# Design review: a nanobody against a YlxR domain-containing protein

This site on a YlxR domain-containing protein from Chloroflexota mixes aromatic and aliphatic side chains with charged groups and exposed loop backbone. A binder has to cover the nonpolar surface while leaving the polar groups with hydrogen-bond partners or access to water.

Target sequence: MYSNSQPKRPRHIPWRSCVACREGKPKHELIRLVCAADGRVEVDFSGKKAGRGAYLCYSSECWEKGLKKNRLEHALRGKIGPESWAGLLEVGRTLCSDDKGNS

Starting nanobody (VHH) sequence: EVQLVESGGGLVQAGGSLRLSCAASGFTYDNYLTYWYRQAPGKQRVVVASIRYSGGIHYSNSVKGRFTISRDNAKNTVYLQMNSLKPEDTAVYYCARIESPNFEILVHWGQGTQVTVSS

Co-folded model of the target and the binder:
Amino acid sequence: MYSNSQPKRPRHIPWRSCVACREGKPKHELIRLVCAADGRVEVDFSGKKAGRGAYLCYSSECWEKGLKKNRLEHALRGKIGPESWAGLLEVGRTLCSDDKGNS
Amino acid sequence: EVQLVESGGGLVQAGGSLRLSCAASGFTYDNYLTYWYRQAPGKQRVVVASIRYSGGIHYSNSVKGRFTISRDNAKNTVYLQMNSLKPEDTAVYYCARIESPNFEILVHWGQGTQVTVSS
């Protein structure tokens, strides 16, 4: 007799798609971005920031290569200023330590 | 003054375990993520584990299943439980916190704690 090793089906784990690679993951595995009413974008580590959210993988590929400004603006229904865009790229550089090792 | 203080490093044989602690003080902003990164001699730093203020956790593939990040909010402390240690895990481990107020990036880190895994 073998016990079934499949995980229990989650009931209240919301899933979201990464705006860059479109892969679906549980929401807590993604980095949330929010757009304020004035169109400025910030990173939401708290889960409490108001506004429409978009989500990204913890992956330098998604942040450096796959993240498109127009796709993010569509997902957030807002325009992203150049300082907000620069800040988002810096978050990816900091958190997604992709040791590609161009050694 | 904000401060992060790591402890719990040391010398351990391969297959062993260590628990790192990161005590935080002076922080008042709640939109942050706490993470552990490590840097071995001659190598680039690598983020190994993170925990958001909201409780979401992420691990790098190299440590998933062996390391566990957790926190005790009453003590303002984040832990890294490291099991099944390998010589490749030898590095200085740093606790760090990233905050993102109004499009700015603020990063704080501690002094680091040495972890040495012998064969």

All structures and binding effects described here are computed rather than measured. Residues are numbered sequentially along each chain, not by an antibody convention. Every replacement is in the binder, and each trial is compared with the working design, the best one up to that point.

## 1. N31L and F103H

Together, N31L and F103H are predicted to impair binding. In the starting design, Asn31 of CDR1 hydrogen-bonds to the target backbone at Val43, Phe45 and Ser46, while Phe103 of CDR3 lies against target Arg40, Val41 and Glu42. Leucine's side chain cannot form such bonds, and histidine is more polar than phenylalanine. Either could matter, but the variant cannot be placed reliably on the target, so the cause stays open.

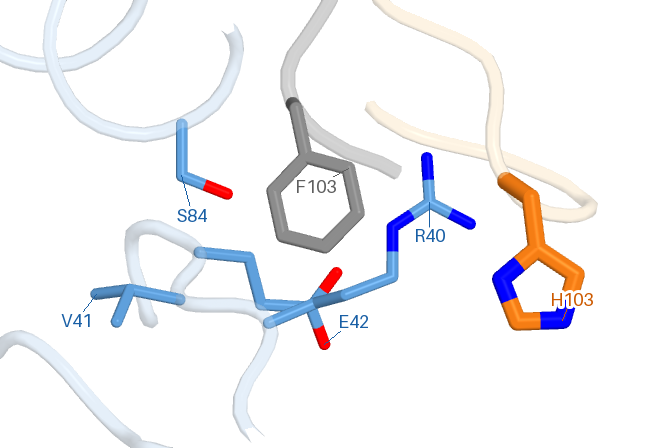
F103H is overlaid on the earlier design's pose, with the old side chain in gray, the new one in orange, and target Arg40, Val41, Glu42 and Ser84 in blue. The close-ups each come from a single predicted structure, whose polar contacts are dashed; only those that persist from model to model count as bonds in the text.

## 2. F103Y

F103Y alone ranks lower than the working design. The tyrosine keeps the old ring's contacts and also reaches target Ala36. Elsewhere, binder Asn31 stops resting against target Phe45, and the backbone of framework Val47 loses its hydrogen bond to target Ser97. Accommodating the hydroxyl may shift the binder at the expense of these contacts.

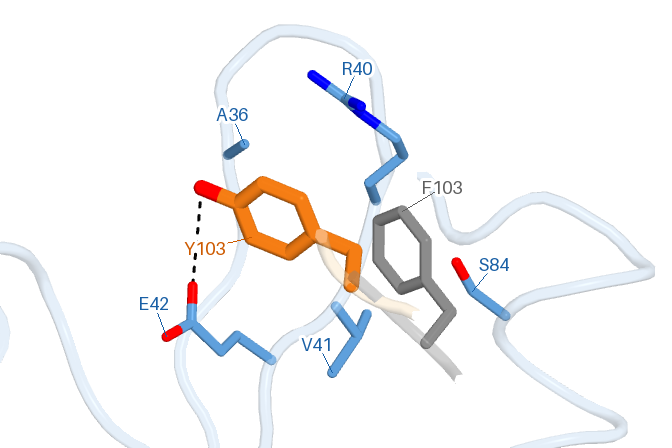
F103Y is shown beside target Ala36, Arg40, Val41 and Glu42.

## 3. L33F

With L33F, computed binding goes down sharply. Leu33 of CDR1 sits among target Phe45, Tyr58 and Leu95, a largely hydrophobic group. The variant yields no trustworthy model of the complex. Since phenylalanine is also hydrophobic, the likely problem is shape: a broad, rigid ring may not fit where leucine does.

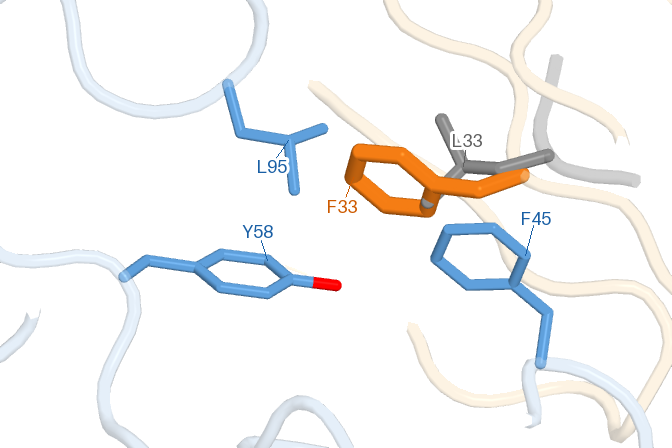
L33F appears among target Phe45, Tyr58 and Leu95.

## 4. Y32L and F103Y

The pair Y32L and F103Y is predicted to bind far worse. Tyr32 of CDR1 only grazes target Phe45, and the variant's placement is too uncertain to show new contacts. F103Y alone costs less on the same background, which suggests that Y32L adds a penalty, perhaps by removing support for its own loop.

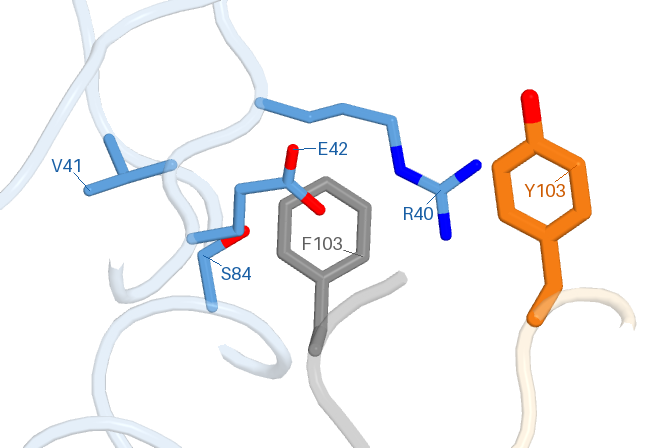
F103Y is superimposed on the earlier design's pose near target Arg40, Val41, Glu42 and Ser84.

## 5. Y53N

Y53N is predicted to improve binding and enters the working design. Tyr53 of CDR2 leans on target Ser46, whereas Asn53 makes a backbone-to-backbone hydrogen bond with target Phe45. Because this bond uses the main chain, the smaller side chain may help by letting the two loops settle together. The gain comes even though binder Arg52 no longer rests against target His28 and binder Ile98 parts from target Leu95.

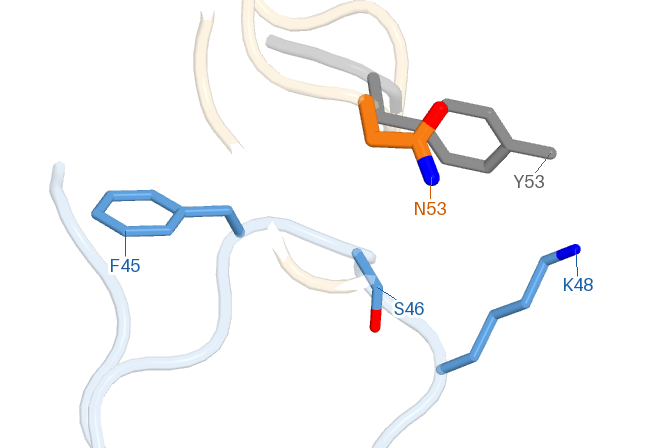
Y53N is shown with target Phe45, Ser46 and Lys48.

## 6. F103Y and V107H

Computed binding goes up with F103Y and V107H, and both are carried forward. Val107 of CDR3 has no consistent partner on the target, but histidine there hydrogen-bonds to target Glu90 and lies against both it and Thr94. At binder position 103, contact narrows from target Ala36, Arg40, Val41 and Glu42 to Arg40 alone. The contacts lost in trial 5 also return.

The histidine's new reach is the more plausible source of the gain. However, V107H is not tested alone, and the background differs from trial 2, so the credit stays with the pair.

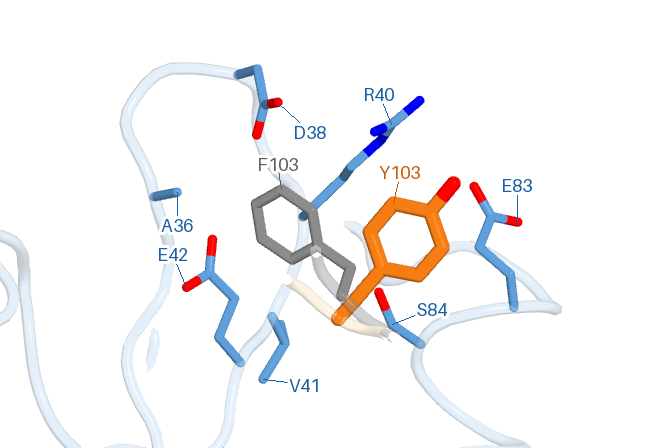
F103Y is drawn with nearby target residues, including Ala36, Arg40, Val41 and Glu42.

## 7. R52H

R52H leaves predicted binding about the same and is not adopted. Arg52 of CDR2 hydrogen-bonds to the target backbone at His28 and Leu30 and touches His28 and Phe45. Histidine instead meets target Ile31 and Phe45 and hydrogen-bonds to target Tyr58. Binder Tyr103 gains contact with target Val41, while binder Asn31 and Ser54 each give up an interaction with target Phe45. The gains and losses appear to cancel.

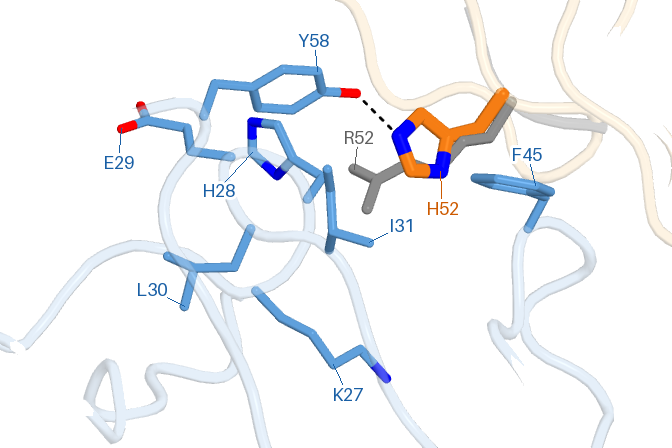
R52H is shown near target His28, Leu30, Ile31, Phe45 and Tyr58.

## 8. Y35T

Y35T is expected to hurt binding badly. Tyr35 of CDR1 covers Thr94 and Leu95 on a target helix, whereas the much shorter threonine scarcely reaches Leu95. Binder Tyr37 picks up contact with target Thr94, including a hydrogen bond to its backbone, but this apparently cannot make up for the missing ring.

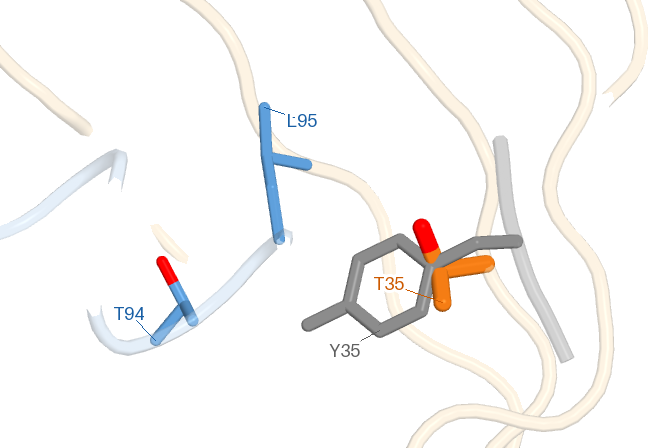
Y35T appears opposite target Thr94 and Leu95.

## 9. Y32I and I105N

The variant carrying Y32I and I105N ranks far lower. Ile105 of CDR3 lies along the target helix at Gly87, Glu90 and Val91, where asparagine would bring a polar amide to a surface that seems suited to hydrocarbon. The binder also loses the Tyr32 ring. No dependable bound arrangement emerges, and the effects of the two replacements cannot be separated.

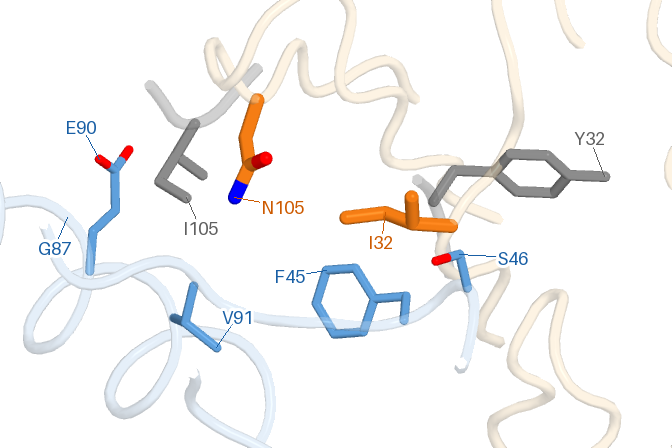
I105N and Y32I are overlaid on the earlier design's pose with target Phe45, Ser46, Gly87, Glu90 and Val91.

## 10. Y32P

Y32P is predicted to impair binding severely. Both residues only brush target Phe45. Binder Ile98 loses target Thr94, but new hydrogen bonds form to target Glu42 and Arg40, so the contacts do not explain the size of the drop. Removing the ring or imposing proline's restricted backbone may destabilize the shape of CDR1.

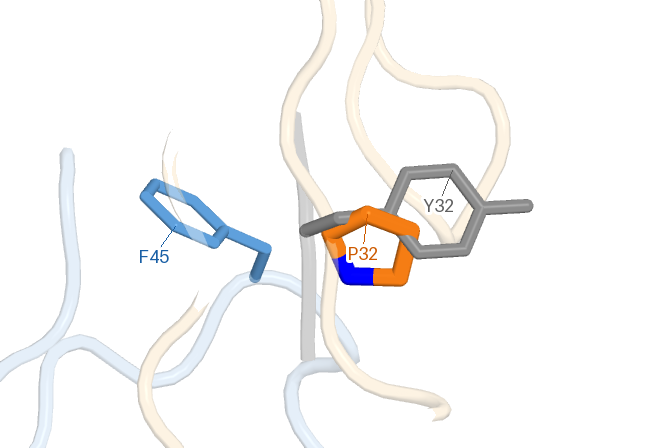
Y32P is shown next to target Phe45.

## 11. R52Y

With R52Y, the nanobody is predicted to bind far worse. Tyrosine gives up arginine's interactions with target His28, retains a hydrogen bond to the Leu30 backbone, contacts Ile31, Phe45 and Tyr58, and hydrogen-bonds to that Tyr58. Binder Ser54 loses a bond to the target Phe45 backbone, but that also happens with the tolerated histidine. The contacts alone do not account for the result, though the larger rigid ring may fit only with strain.

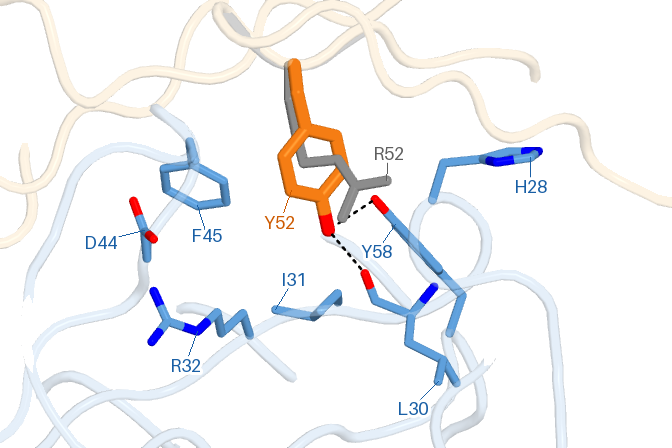
R52Y is drawn among target His28, Leu30, Ile31, Phe45 and Tyr58.

## 12. R52M

R52M is expected to help binding and joins the working design. Methionine trades arginine's hydrogen bonds for nonpolar contact with target Ile31, Phe45 and Tyr58. Binder Ile98 gains target Val91, while binder Asn31 no longer lies against target Phe45.

Tyrosine reaches the same hydrophobic group yet ranks far lower, so touching it is not enough. A slim, flexible side chain probably adapts to this space better than a ring, without the cost of partly burying arginine's charge.

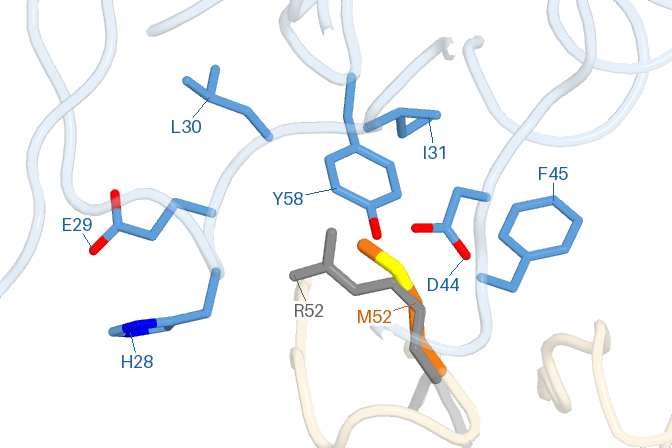
R52M is shown with target His28, Leu30, Ile31, Phe45 and Tyr58.

## 13. N31M

Computed binding falls steeply with N31M. Methionine touches target Glu42, Asp44 and Lys49, but the asparagine's hydrogen bonds to the backbone of Val43, Phe45 and Ser46 disappear. Binder Met52 also loses target Tyr58, and binder Ile98 loses target Val91. This single replacement suggests that the amide both satisfies the target's exposed backbone and helps position the rest of the interface.

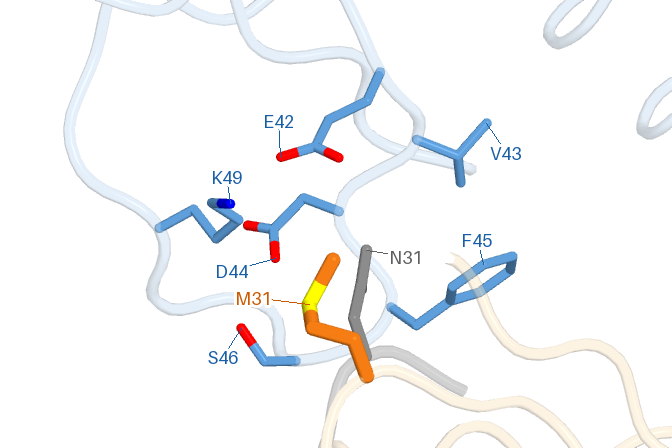
N31M appears alongside target Glu42, Val43, Asp44, Phe45, Ser46 and Lys49.

## 14. Y32L and Y103M

Combining Y32L with Y103M is predicted to impair binding greatly. Binder Leu32, like the tyrosine, makes only glancing contact with target Phe45. Binder Met103 keeps target Val41 and Glu42 but exchanges Arg40 for Ser84 and Leu88. The hydrogen bond from binder His107 to target Glu90 is lost, as is the contact of binder Ile98 with target Val91. CDR3 may be displaced, although Y32L also features in the large loss of trial 4, and neither replacement is isolated here.

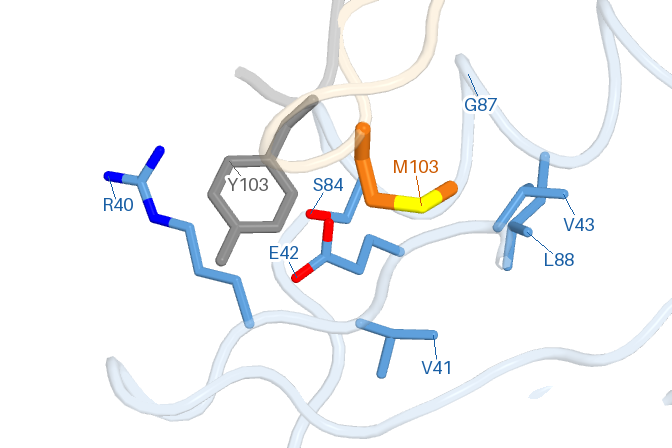
Y103M is shown with target Arg40, Val41, Glu42, Ser84 and Leu88.

## 15. N31L and N53V

N31L with N53V ranks far below the working design. Binder Leu31 retains only the contact with target Lys49, and binder Val53 touches target Phe45 without the main-chain hydrogen bond. Both positions thus lose their polar links to the target backbone, which probably explains the drop, though their separate shares are unknown.

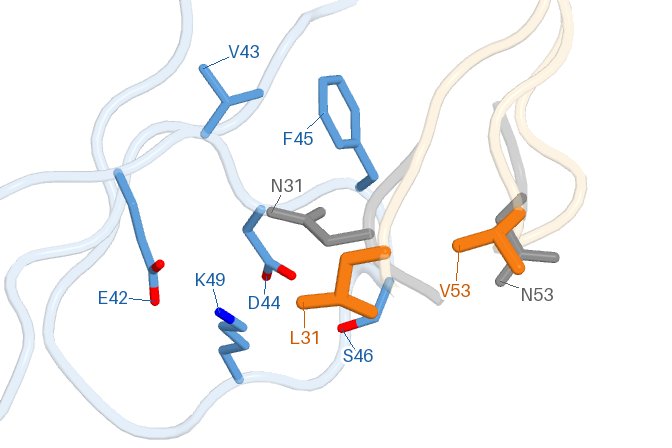
N31L and N53V are drawn near target Val43, Phe45, Ser46 and Lys49.

## 16. I98T

I98T is expected to hurt binding. Ile98 of CDR3 bridges target Phe45 in the loop and Val91 and Thr94 in the helix. Threonine keeps only Phe45 and seems too small and polar to span the gap. Binder Asn31 settles back against target Phe45 without offsetting the loss.

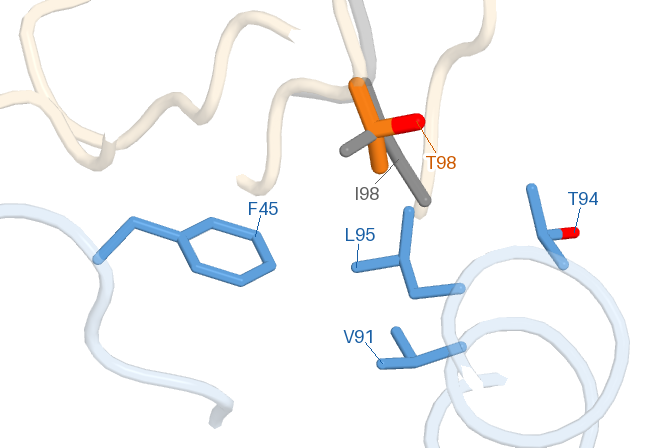
I98T is shown among target Phe45, Val91, Thr94 and Leu95.

## 17. D30L and H58V

The design with D30L and H58V is predicted to bind worse. Asp30 of CDR1 just skims target Ser46 and Lys48, and leucine skims only Ser46. In CDR2, His58 and its valine replacement both contact the target's Tyr58. Binder Asn31 regains its close fit to target Phae45, while binder Ile98 loses target Val91. These modest changes point to no clear cause in either replacement.

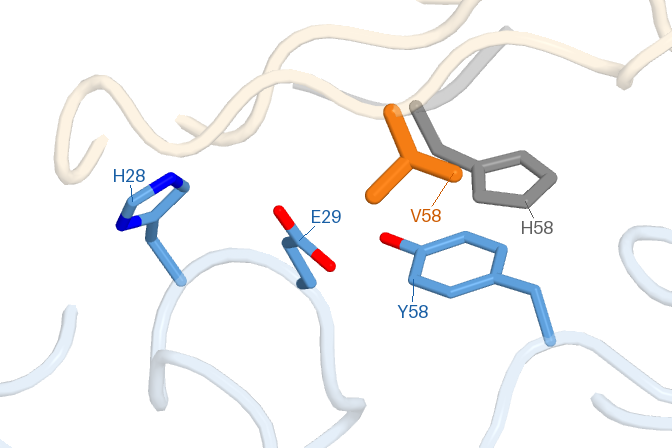
The binder's H58V is shown beside target His28, Glu29 and Tyr58.

## The final design

The best design is the one from trial 12, carrying R52M, Y53N, F103Y and V107H. It is predicted to bind far better than the starting nanobody, and its interface is modelled with confidence.

Final sequence: EVQLVESGGGLVQAGGSLRLSCAASGFTYDNYLTYWYRQAPGKQRVVVASIMNSGGIHYSNSVKGRFTISRDNAKNTVYLQMNSLKPEDTAVYYCARIESPNYEILHHWGQGTQVTVSS

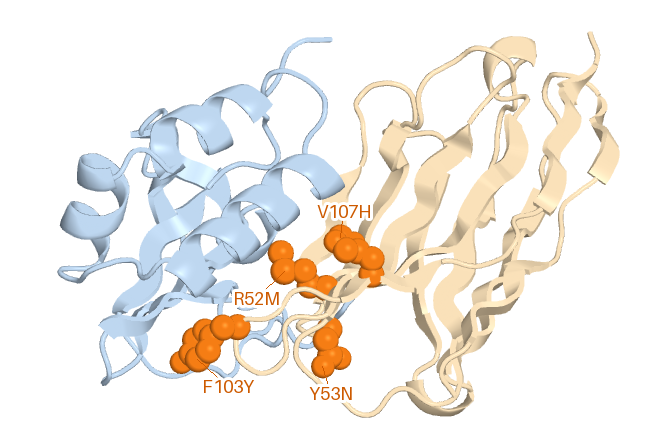
The whole final complex has the target in pale blue and the binder in pale orange, with side chains that differ from the start as orange spheres.

## What this target wants from a binder

The predictions favor well-fitted nonpolar coverage of target Ile31, Phe45 and Tyr58 and of the helix face from Gly87 to Leu95. Binder Leu33, Tyr35, Met52, Ile98 and Ile105 supply most of it. Shape appears to count as much as hydrophobicity, with leucine preferred at position 33, a long aromatic side chain at 35, flexible methionine at 52 and isoleucine at 98.

Along the target backbone from Val43 to Ser46, they favor small polar binder residues: Asn31 bonds through its side chain, and Asn53 and Ser54 through their main chains. In CDR3, His107 facing target Glu90 and Tyr103 lying over target Arg40 to Glu42 are supported only as a pair.

The predictions argue against hydrophobic replacements for binder Asn31, phenylalanine at 33, tyrosine at 52 and threonine at 35 or 98. They also favor keeping binder Tyr32 despite its slight contact with the target, since every variant lacking it ranks far lower, although only proline is tested there alone.